The target is a pentapeptide repeat-containing protein from Streptomyces.

Target sequence: MTDRYVEAIKLLASDRTVERLGGIYALERIMRDSPKDHLTVVEVLASFIREHTLVATDEEEPLQSDHHPTEPVQAALTVLGRRPIAHEPFRIDLRGTDLRGADLKQARLDRVRLGSARLDGSDLTEARLEDAWLQETRLEGVWLDRAYLSAANLRAANLRGASLVDANLAQAKLIGTDLSTAHGCTTEQIQAAAVLDESTKLPAVE

Starting nanobody, numbered sequentially rather than by an antibody scheme: QVQLQESGGGLVQAGGSLRLSCAASGNPSSYFLMGWYRQAPGKEREFVAAIFRDGDAYYADSVKGRFTISRDNAKNTVYLQMNSLKPEDTAVYYCASLLSGYWGQGTQVTVSS

Computed backbone of the complex, before any changes:
């Protein structure tokens, strides 16, 4: 029966926030109950996020401490971040999305494509970002305490003001990355763990 | 941004057929899940059909077996083939990009008895 998909689609198409939230959680239920539907639900959620958050790339907006995703976008991120473990033959595509202030604590975002996304002020505490593609991502003031960033591609990412207490940066690619005002890690810790060059901006010497 | 333009509406006798088209422009990622809704006078907008980019299609019970949604991804166009039309199918039909919330302006379908 495909009735559950029809109901979820009808809810997502609503202009009412409560119904969109219902649709997102209905898709989570389908994903958990029906492993064959996992990949489709993941793509629907990623597409929903992209459609509601695409960023104009040539304008800098002032950093605002209270910016956050809309409730349906946050719900979609939450559902993606806690999805069941399953074989995914693709990378979830969130390139160029505006995710400032998102709550992504403990989110499973390994291998995700986040290139050119804006995550300023988001909470990625304990998030799993192993092998994630974060090229040119804006991460100003982000919380990355205890996050798993091993082998993540952070080339040219902006991490000014980020908190990196106990973050795992083993083999992270930091070429061109701006860590100049990041905290919770030392230059020596970064140099010992990650891949960098002379273009990398490191935190002040302690 | 997505712009959606419907066409193909009109007046038809009961038992007849019409084919609606929806041309979409703008960001291709917005075409992942496209669909049709309809609204009769004095009634709430109701779901008719939806189609994923890969061609998987879903229908309201009231139109199953009579309506077929299809798409041409090269032209960014979605179609609704409406057969065995009934007076109850009279409505304004709206094309939508369902995940983005963009809607067309609608096309009138009138089925005379």
């Amino acid at each position: 029966m495909t009735d559950r998909y029809v109901e979820a689609i009808k809810l997502l198409a609503s202009d009412r926030t409560v119904e969109r939230l219902g649709g997102i959680y209905a898709l989570e239920r389908i994903m958990r109950d029906s492993p064959k539907d996992h990949l489709t639900v993941v793509e629907v959620l990623a597409s929903f996020i992209r459609e509601h958050t695409l960023v104009a790339t040539d304008e800098e907006e002032p950093l605002q401490s209270d910016h956050h995703p809309t409730e349906p976008v946050q719900a979609a991120l939450t559902v993606l971040g806690r999805r069941p473990i399953a074989h995914e033959p693709f990378r979830i595509d969130l390139r160029g999305t505006d995710l400032r202030g998102a709550d992504l604590k403990q989110a499973r975002l390994d291998r995700v494509r986040l290139g050119s996304a804006r995550l300023d002020g988001s909470d990625l505490t304990e998030a799993r970002l192993e092998d994630a593609w974060l090229q040119e991502t804006r991460l100003e003031g982000v919380w990355l305490d205890r996050a798993y960033l091993s082998a993540a591609n952070l080339r040219a990412a902006n991490l000014r003001g980020a908190s990196l207490v106990d973050a795992n940066l083993a083999q992270a690619k930091l070429i061109g990355t701006d860590l100049s005002t990041a905290h919770g890690c030392t230059t020596e810790q970064i140099q010992a763990a990650a891949v960098l060059d002379e273009s990398t901006k490191l935190p002040a010497v302690e | 941004q997505v712009q959606l333009q419907e066409s193909g509406g009109g007046l038809v006798q009961a038992g007849g057929s019409l084919r609606l088209s929806c041309a979409a422009s703008g960001n291709p990622s917005s075409y992942f899940l496209m669909g049709w809704y309809r609204q009769a006078p004095g009634k709430e907008r109701e779901f008719v059909a939806a189609i994923f980019r890969d061609g998987d299609a879903y229908y309201a019970d009231s139109v199953k077996g009579r309506f077929t949604i299809s798409r041409d991804n090269a032209k960014n166009t979605v179609y609704l083939q409406m057969n065995s039309l009934k007076p109850e199918d009279t409505a304004v039909y709206y094309c939508a990009s369902l995940l983005s919330g963009y809607w067309g302006q609608g096309t009138q379908v009138t089925v005379s008895s």

Every structure and every effect on binding described here is computed, not measured in an experiment.

## Trial 1: Y58E

The binder's Y58, in CDR2, rests against Y5, V6 and I9 on a target helix. What happens when it becomes glutamate?

The modelled interface deteriorates, and the starting design remains the baseline, the best design so far. No reliable pose emerges for the variant. A charged carboxylate is probably a poor substitute for an aromatic ring on this largely nonpolar patch.

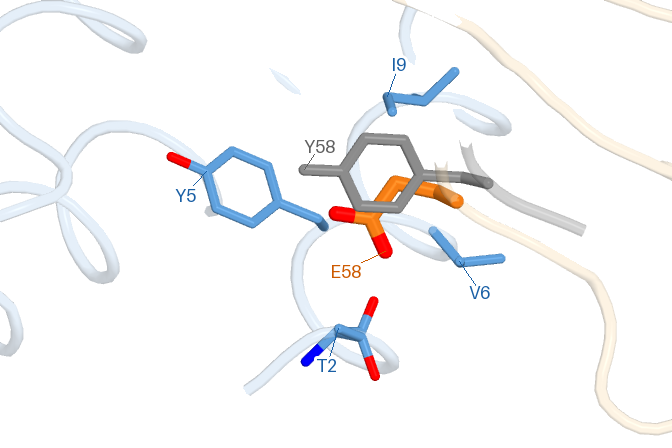
Y58E with target T2, Y5, V6 and I9, showing the old side chain in gray, the new one in orange and target residues in blue. Only one of the repeated predictions is pictured each time, with dashes for its possible hydrogen bonds; a bond that most other predictions lack is treated as absent in the text.

## Trial 2: L33Y

In the binder's CDR1, L33 packs against target I9. How does tyrosine fare in its place?

It scores below the baseline, so L33 stays. The variant cannot be placed with confidence, but the larger, more rigid side chain may not fit where leucine meets the target.

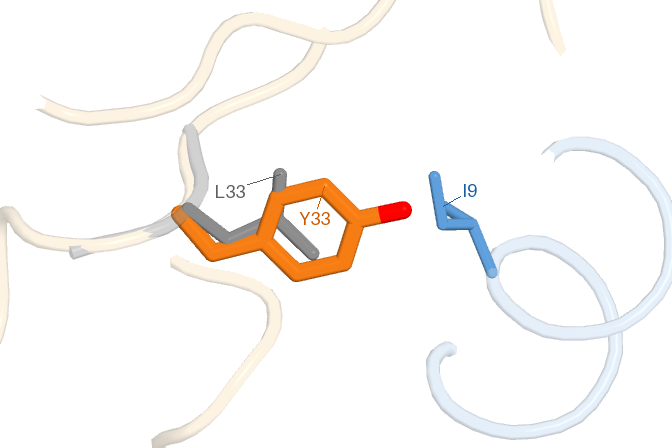
L33Y beside target I9, with the variant laid onto the earlier design's pose.

## Trial 3: L98D

The binder's L98, in CDR3, only grazes target I9, L12 and A13. What does aspartate do here?

The mutation makes the modelled interface deteriorate and is dropped. Its contacts are uncertain. Even a lightly engaged position may be a costly place for a charge when the neighbours are nonpolar.

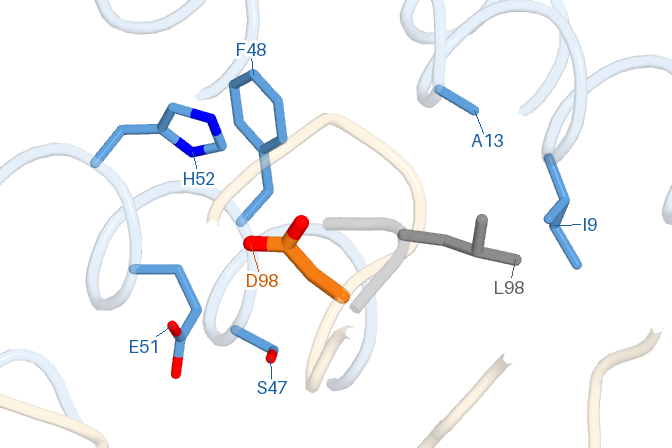
L98D with target I9, A13, S47, F48, E51 and H52.

## Trial 4: F32K

F32, in the binder's CDR1, lies against target E43 and V44. What follows from replacing it with lysine?

The design scores below the baseline, which keeps F32. Lysine could in principle pair with target E43, but there is no dependable pose to support that. Losing the ring's broad packing surface likely matters more.

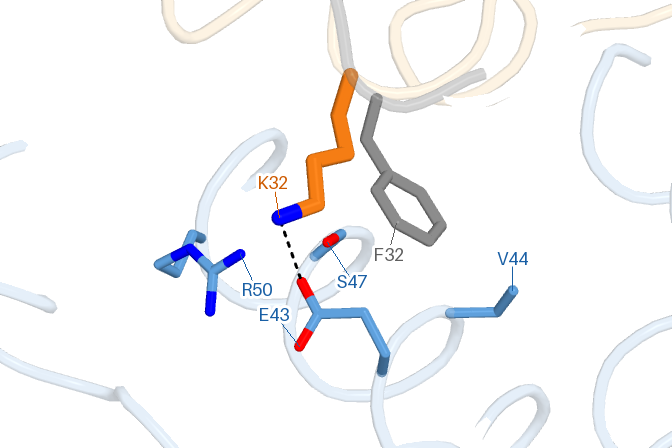
F32K with target E43, V44, S47 and R50.

## Trial 5: S100D

The binder's CDR3 residue S100 sits against target E51. How does the interface respond to aspartate?

The modelled interface deteriorates, and serine is retained. The variant's placement is unresolved, though repulsion between the new carboxylate and target E51 is a plausible cause.

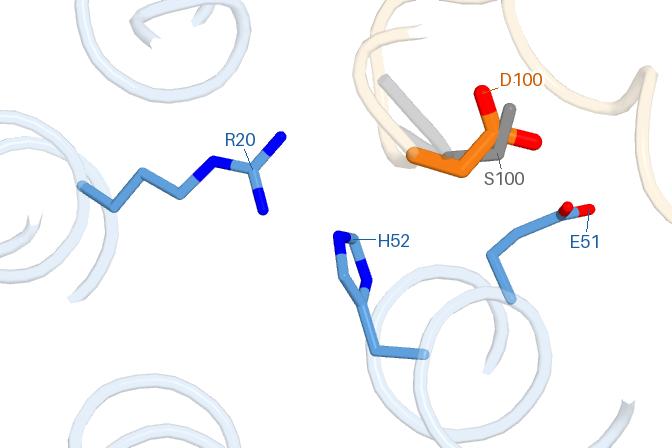
S100D with target R20, E51 and H52.

## Trial 6: Y31R

Y31, in the binder's CDR1, makes no consistent contact with the target. What is the effect of arginine?

The variant scores about level with the baseline and is not carried forward. R31 has no consistent partner either. Elsewhere, binder L99 gains packing with target L12, while binder A50 loses it with target I9. Position 31 probably tolerates the charge because it lies outside the main contact surface.

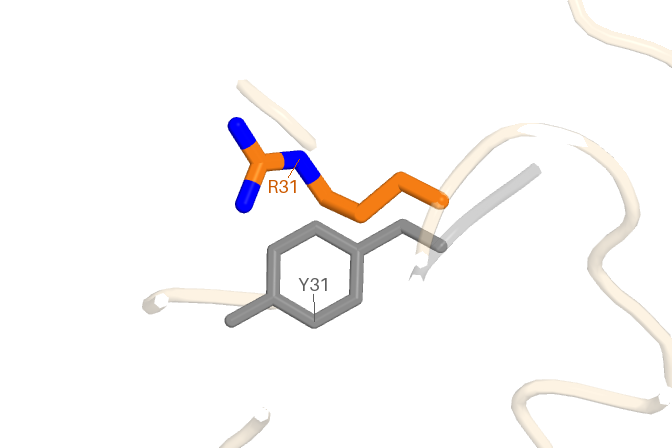
Y31R, with no target residue close enough to draw.

## Trial 7: L99M

In CDR3, the binder's L99 packs against target V44 and forms a backbone hydrogen bond with target H52. What comes of a change to methionine?

Methionine scores below the baseline, leaving leucine in place. No trustworthy pose is found. Since both residues are hydrophobic, the difference may lie in shape, with branched leucine fitting better than a longer, more flexible chain.

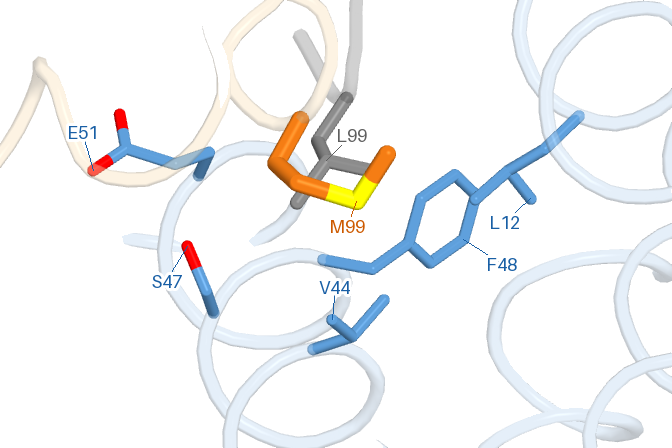
L99M with target L12, V44, S47, F48 and E51.

## Trial 8: S30F

The binder's S30, in CDR1, hydrogen-bonds to target E51. What happens with phenylalanine there?

The modelled interface improves, and S30F joins the baseline. F30 packs against target E51 in place of the hydrogen bond, and binder S100 gains a backbone hydrogen bond to the same glutamate. The ring may cover the nonpolar stem of E51, a reminder that charged residues also offer packing surface.

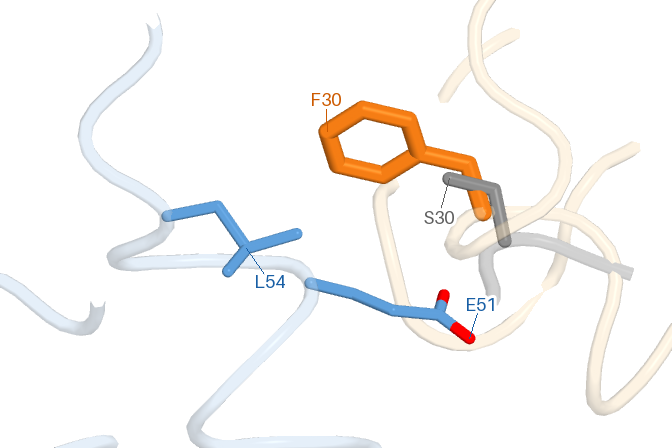
S30F with target E51 and L54.

## Trial 9: L99I

In this baseline, binder L99 nestles among target L12, S47, F48 and E51, keeping its backbone hydrogen bond to H52. How does its isomer, isoleucine, compare?

It scores below the baseline and is set aside. I99 still meets target S47, F48 and E51, but trades L12 for V44 and lacks the bond to H52. Branching next to the backbone may shift how CDR3 sits.

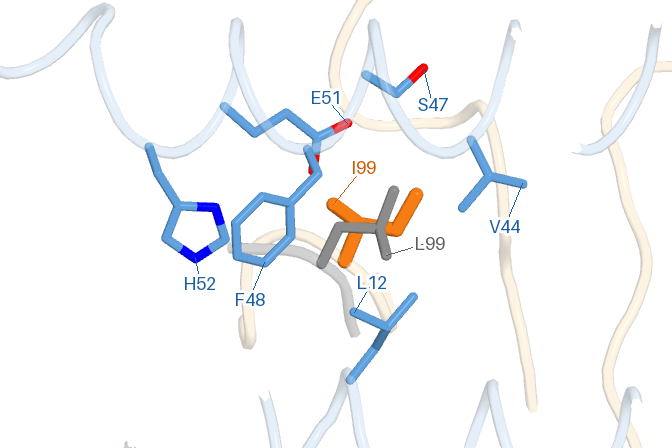
L99I with target L12, V44, S47, F48, E51 and H52.

## Trial 10: Y31L

The binder's Y31 now just brushes target E51. What does leucine bring to this CDR1 position?

The variant scores above the baseline and replaces it. L31 also only brushes target E51, so the contacts do not explain the gain. An indirect effect on the shape of CDR1, which arginine did not supply in the earlier background, is possible.

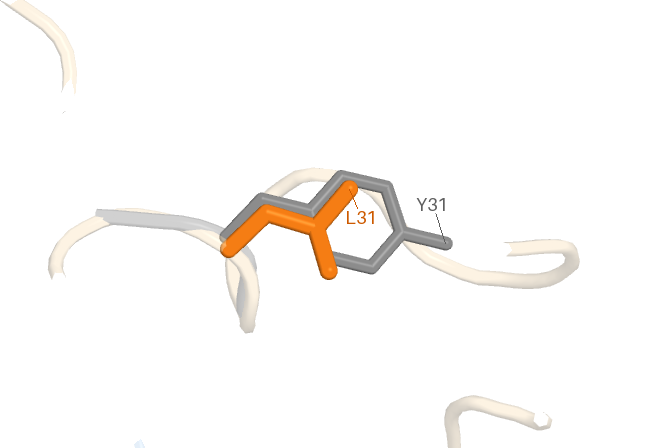
Y31L, with no target residue within drawing distance.

## Trial 11: N27F

N27, in the binder's CDR1, has no regular partner on the target. What results from making it phenylalanine?

The modelled interface deteriorates sharply, so N27 stays. The variant has no reliable pose, and no lost contact of N27 accounts for the drop. Asparagine may support a loop conformation that a bulky aromatic residue disturbs.

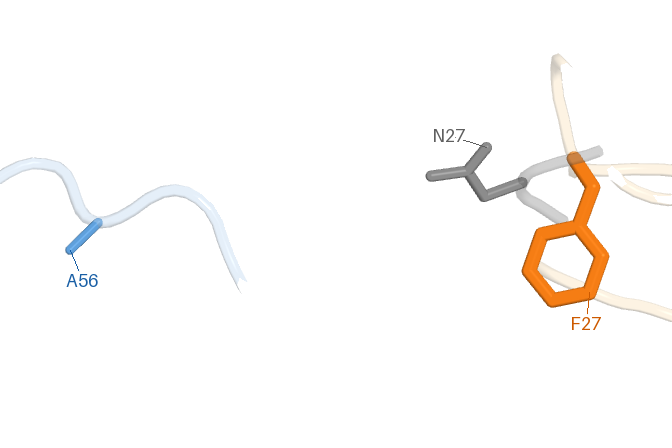
N27F with target A56.

## Trial 12: F30N

The binder's F30 leans on target E51 from CDR1. How does asparagine perform instead?

This design scores below the baseline, and F30 is kept. N30 makes only glancing contact with target E51. Binder L99 also loses its packing there, although binder S100 gains some and binder F52 picks up target T40. Together with S30F, this suggests that a broad nonpolar surface suits position 30 better than a small polar group.

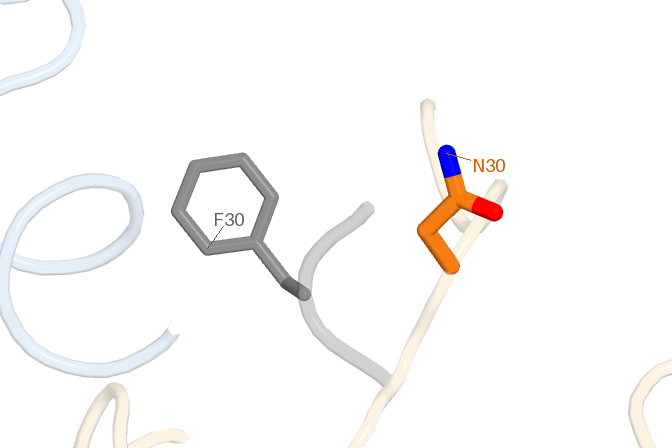
F30N, with the old binder laid onto the new pose and no target residue near enough to draw.

## Trial 13: L99Y

Binder L99 contacts target L12, S47, F48 and E51, with a backbone hydrogen bond to H52. What does tyrosine do at this CDR3 position?

The result is about even with the baseline, which keeps leucine. The pose, however, is different: Y99 hydrogen-bonds to target D110 and packs against D110 and R111. The ring may be too large for leucine's site, so a similar score is no evidence that the original interface accepts it.

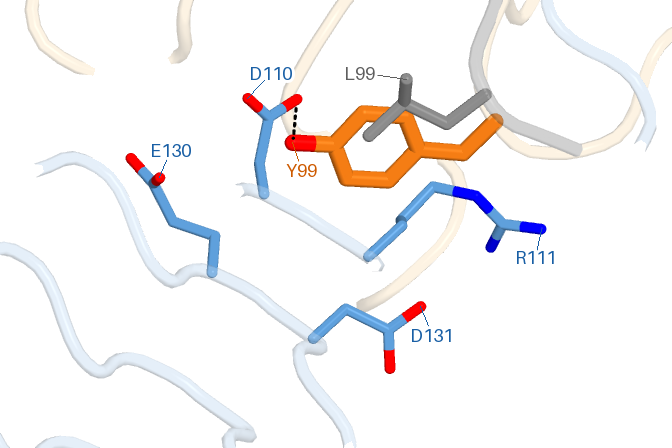
L99Y with target D110, R111, E130 and D131, the old binder laid onto the new pose.

## Trial 14: F52L

In the binder's CDR2, F52 packs against target V44. What happens when it becomes leucine?

The modelled interface improves greatly, and F52L enters the baseline. L52 only skims target T40 and V44, while binder S100 gains a hydrogen bond and packing with target E51. A smaller hydrophobic side chain may let the binder settle more favorably, with the benefit appearing over in CDR3.

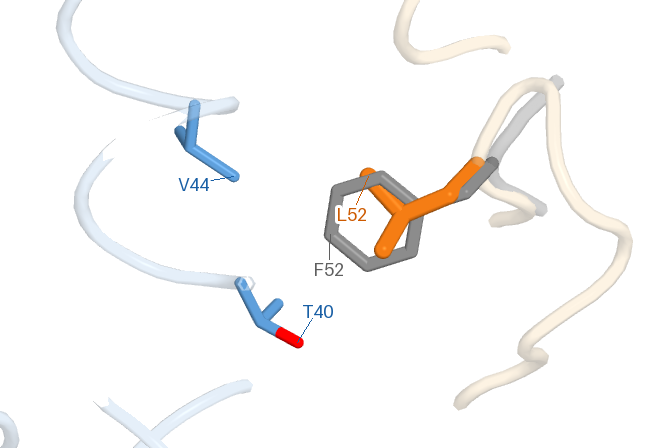
F52L with target T40 and V44.

## Trial 15: L52S

Binder L52 lightly touches target T40 and V44. How does serine fare at this CDR2 position?

It scores far below the baseline, so leucine remains. S52 has no lasting target contact. Binder A50 and Y58 both lose their packing with target I9, though Y58 gains target V6. Position 52 seems to need moderate nonpolar bulk, perhaps to keep the rest of CDR2 seated.

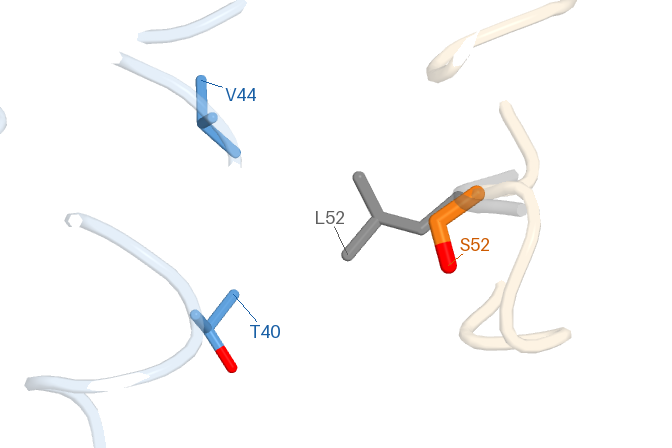
L52S with target T40 and V44.

## The final design and what the target wants

The best design carries S30F, Y31L and F52L, and its confidently modelled interface scores far above that of the starting nanobody.

Final sequence: QVQLQESGGGLVQAGGSLRLSCAASGNPSFLFLMGWYRQAPGKEREFVAAILRDGDAYYADSVKGRFTISRDNAKNTVYLQMNSLKPEDTAVYYCASLLSGYWGQGTQVTVSS

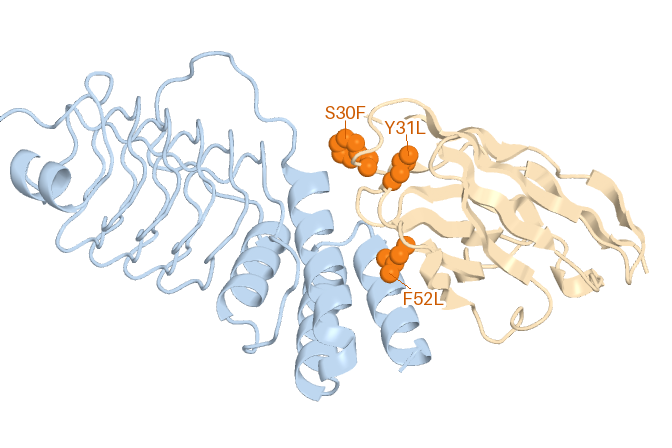
The whole final complex, with the target in pale blue, the binder in pale orange and side chains that differ from the start as orange spheres.

The predictions favor mostly nonpolar packing against two helical stretches of the target. On the first, binder L33, A50 and Y58 gather around target I9, framework F47 covers target V6 and K10, and binder L98 meets target A13. On the second, binder F32 lies across target E43, V44 and S47. Binder L99 links the two by touching target L12 and F48, and adds a backbone hydrogen bond to target H52. Target E51 is a hub, taking packing from binder F30, L99 and S100 and hydrogen bonds from binder F32 and S100.

Among the binder residues tried, the predictions prefer aromatic rings at 30, 32 and 58, leucine at 31, 33, 52, 98 and 99, serine at 100 and asparagine at 27. Positions 27, 31 and 52 matter despite little or no direct contact. Charge pairing at the rim is untested: binder K64 forms a salt bridge with target D3, while binder R53, D54 and D61 lie near like charges on target R50, E43 and D3, respectively.

The predictions argue against giving the binder acidic residues at 58, 98 or 100, lysine at 32, aromatic bulk at 27, 33 or 52, or small polar residues at 30 or 52. At 99, they disfavor even leucine's close relatives, methionine and isoleucine.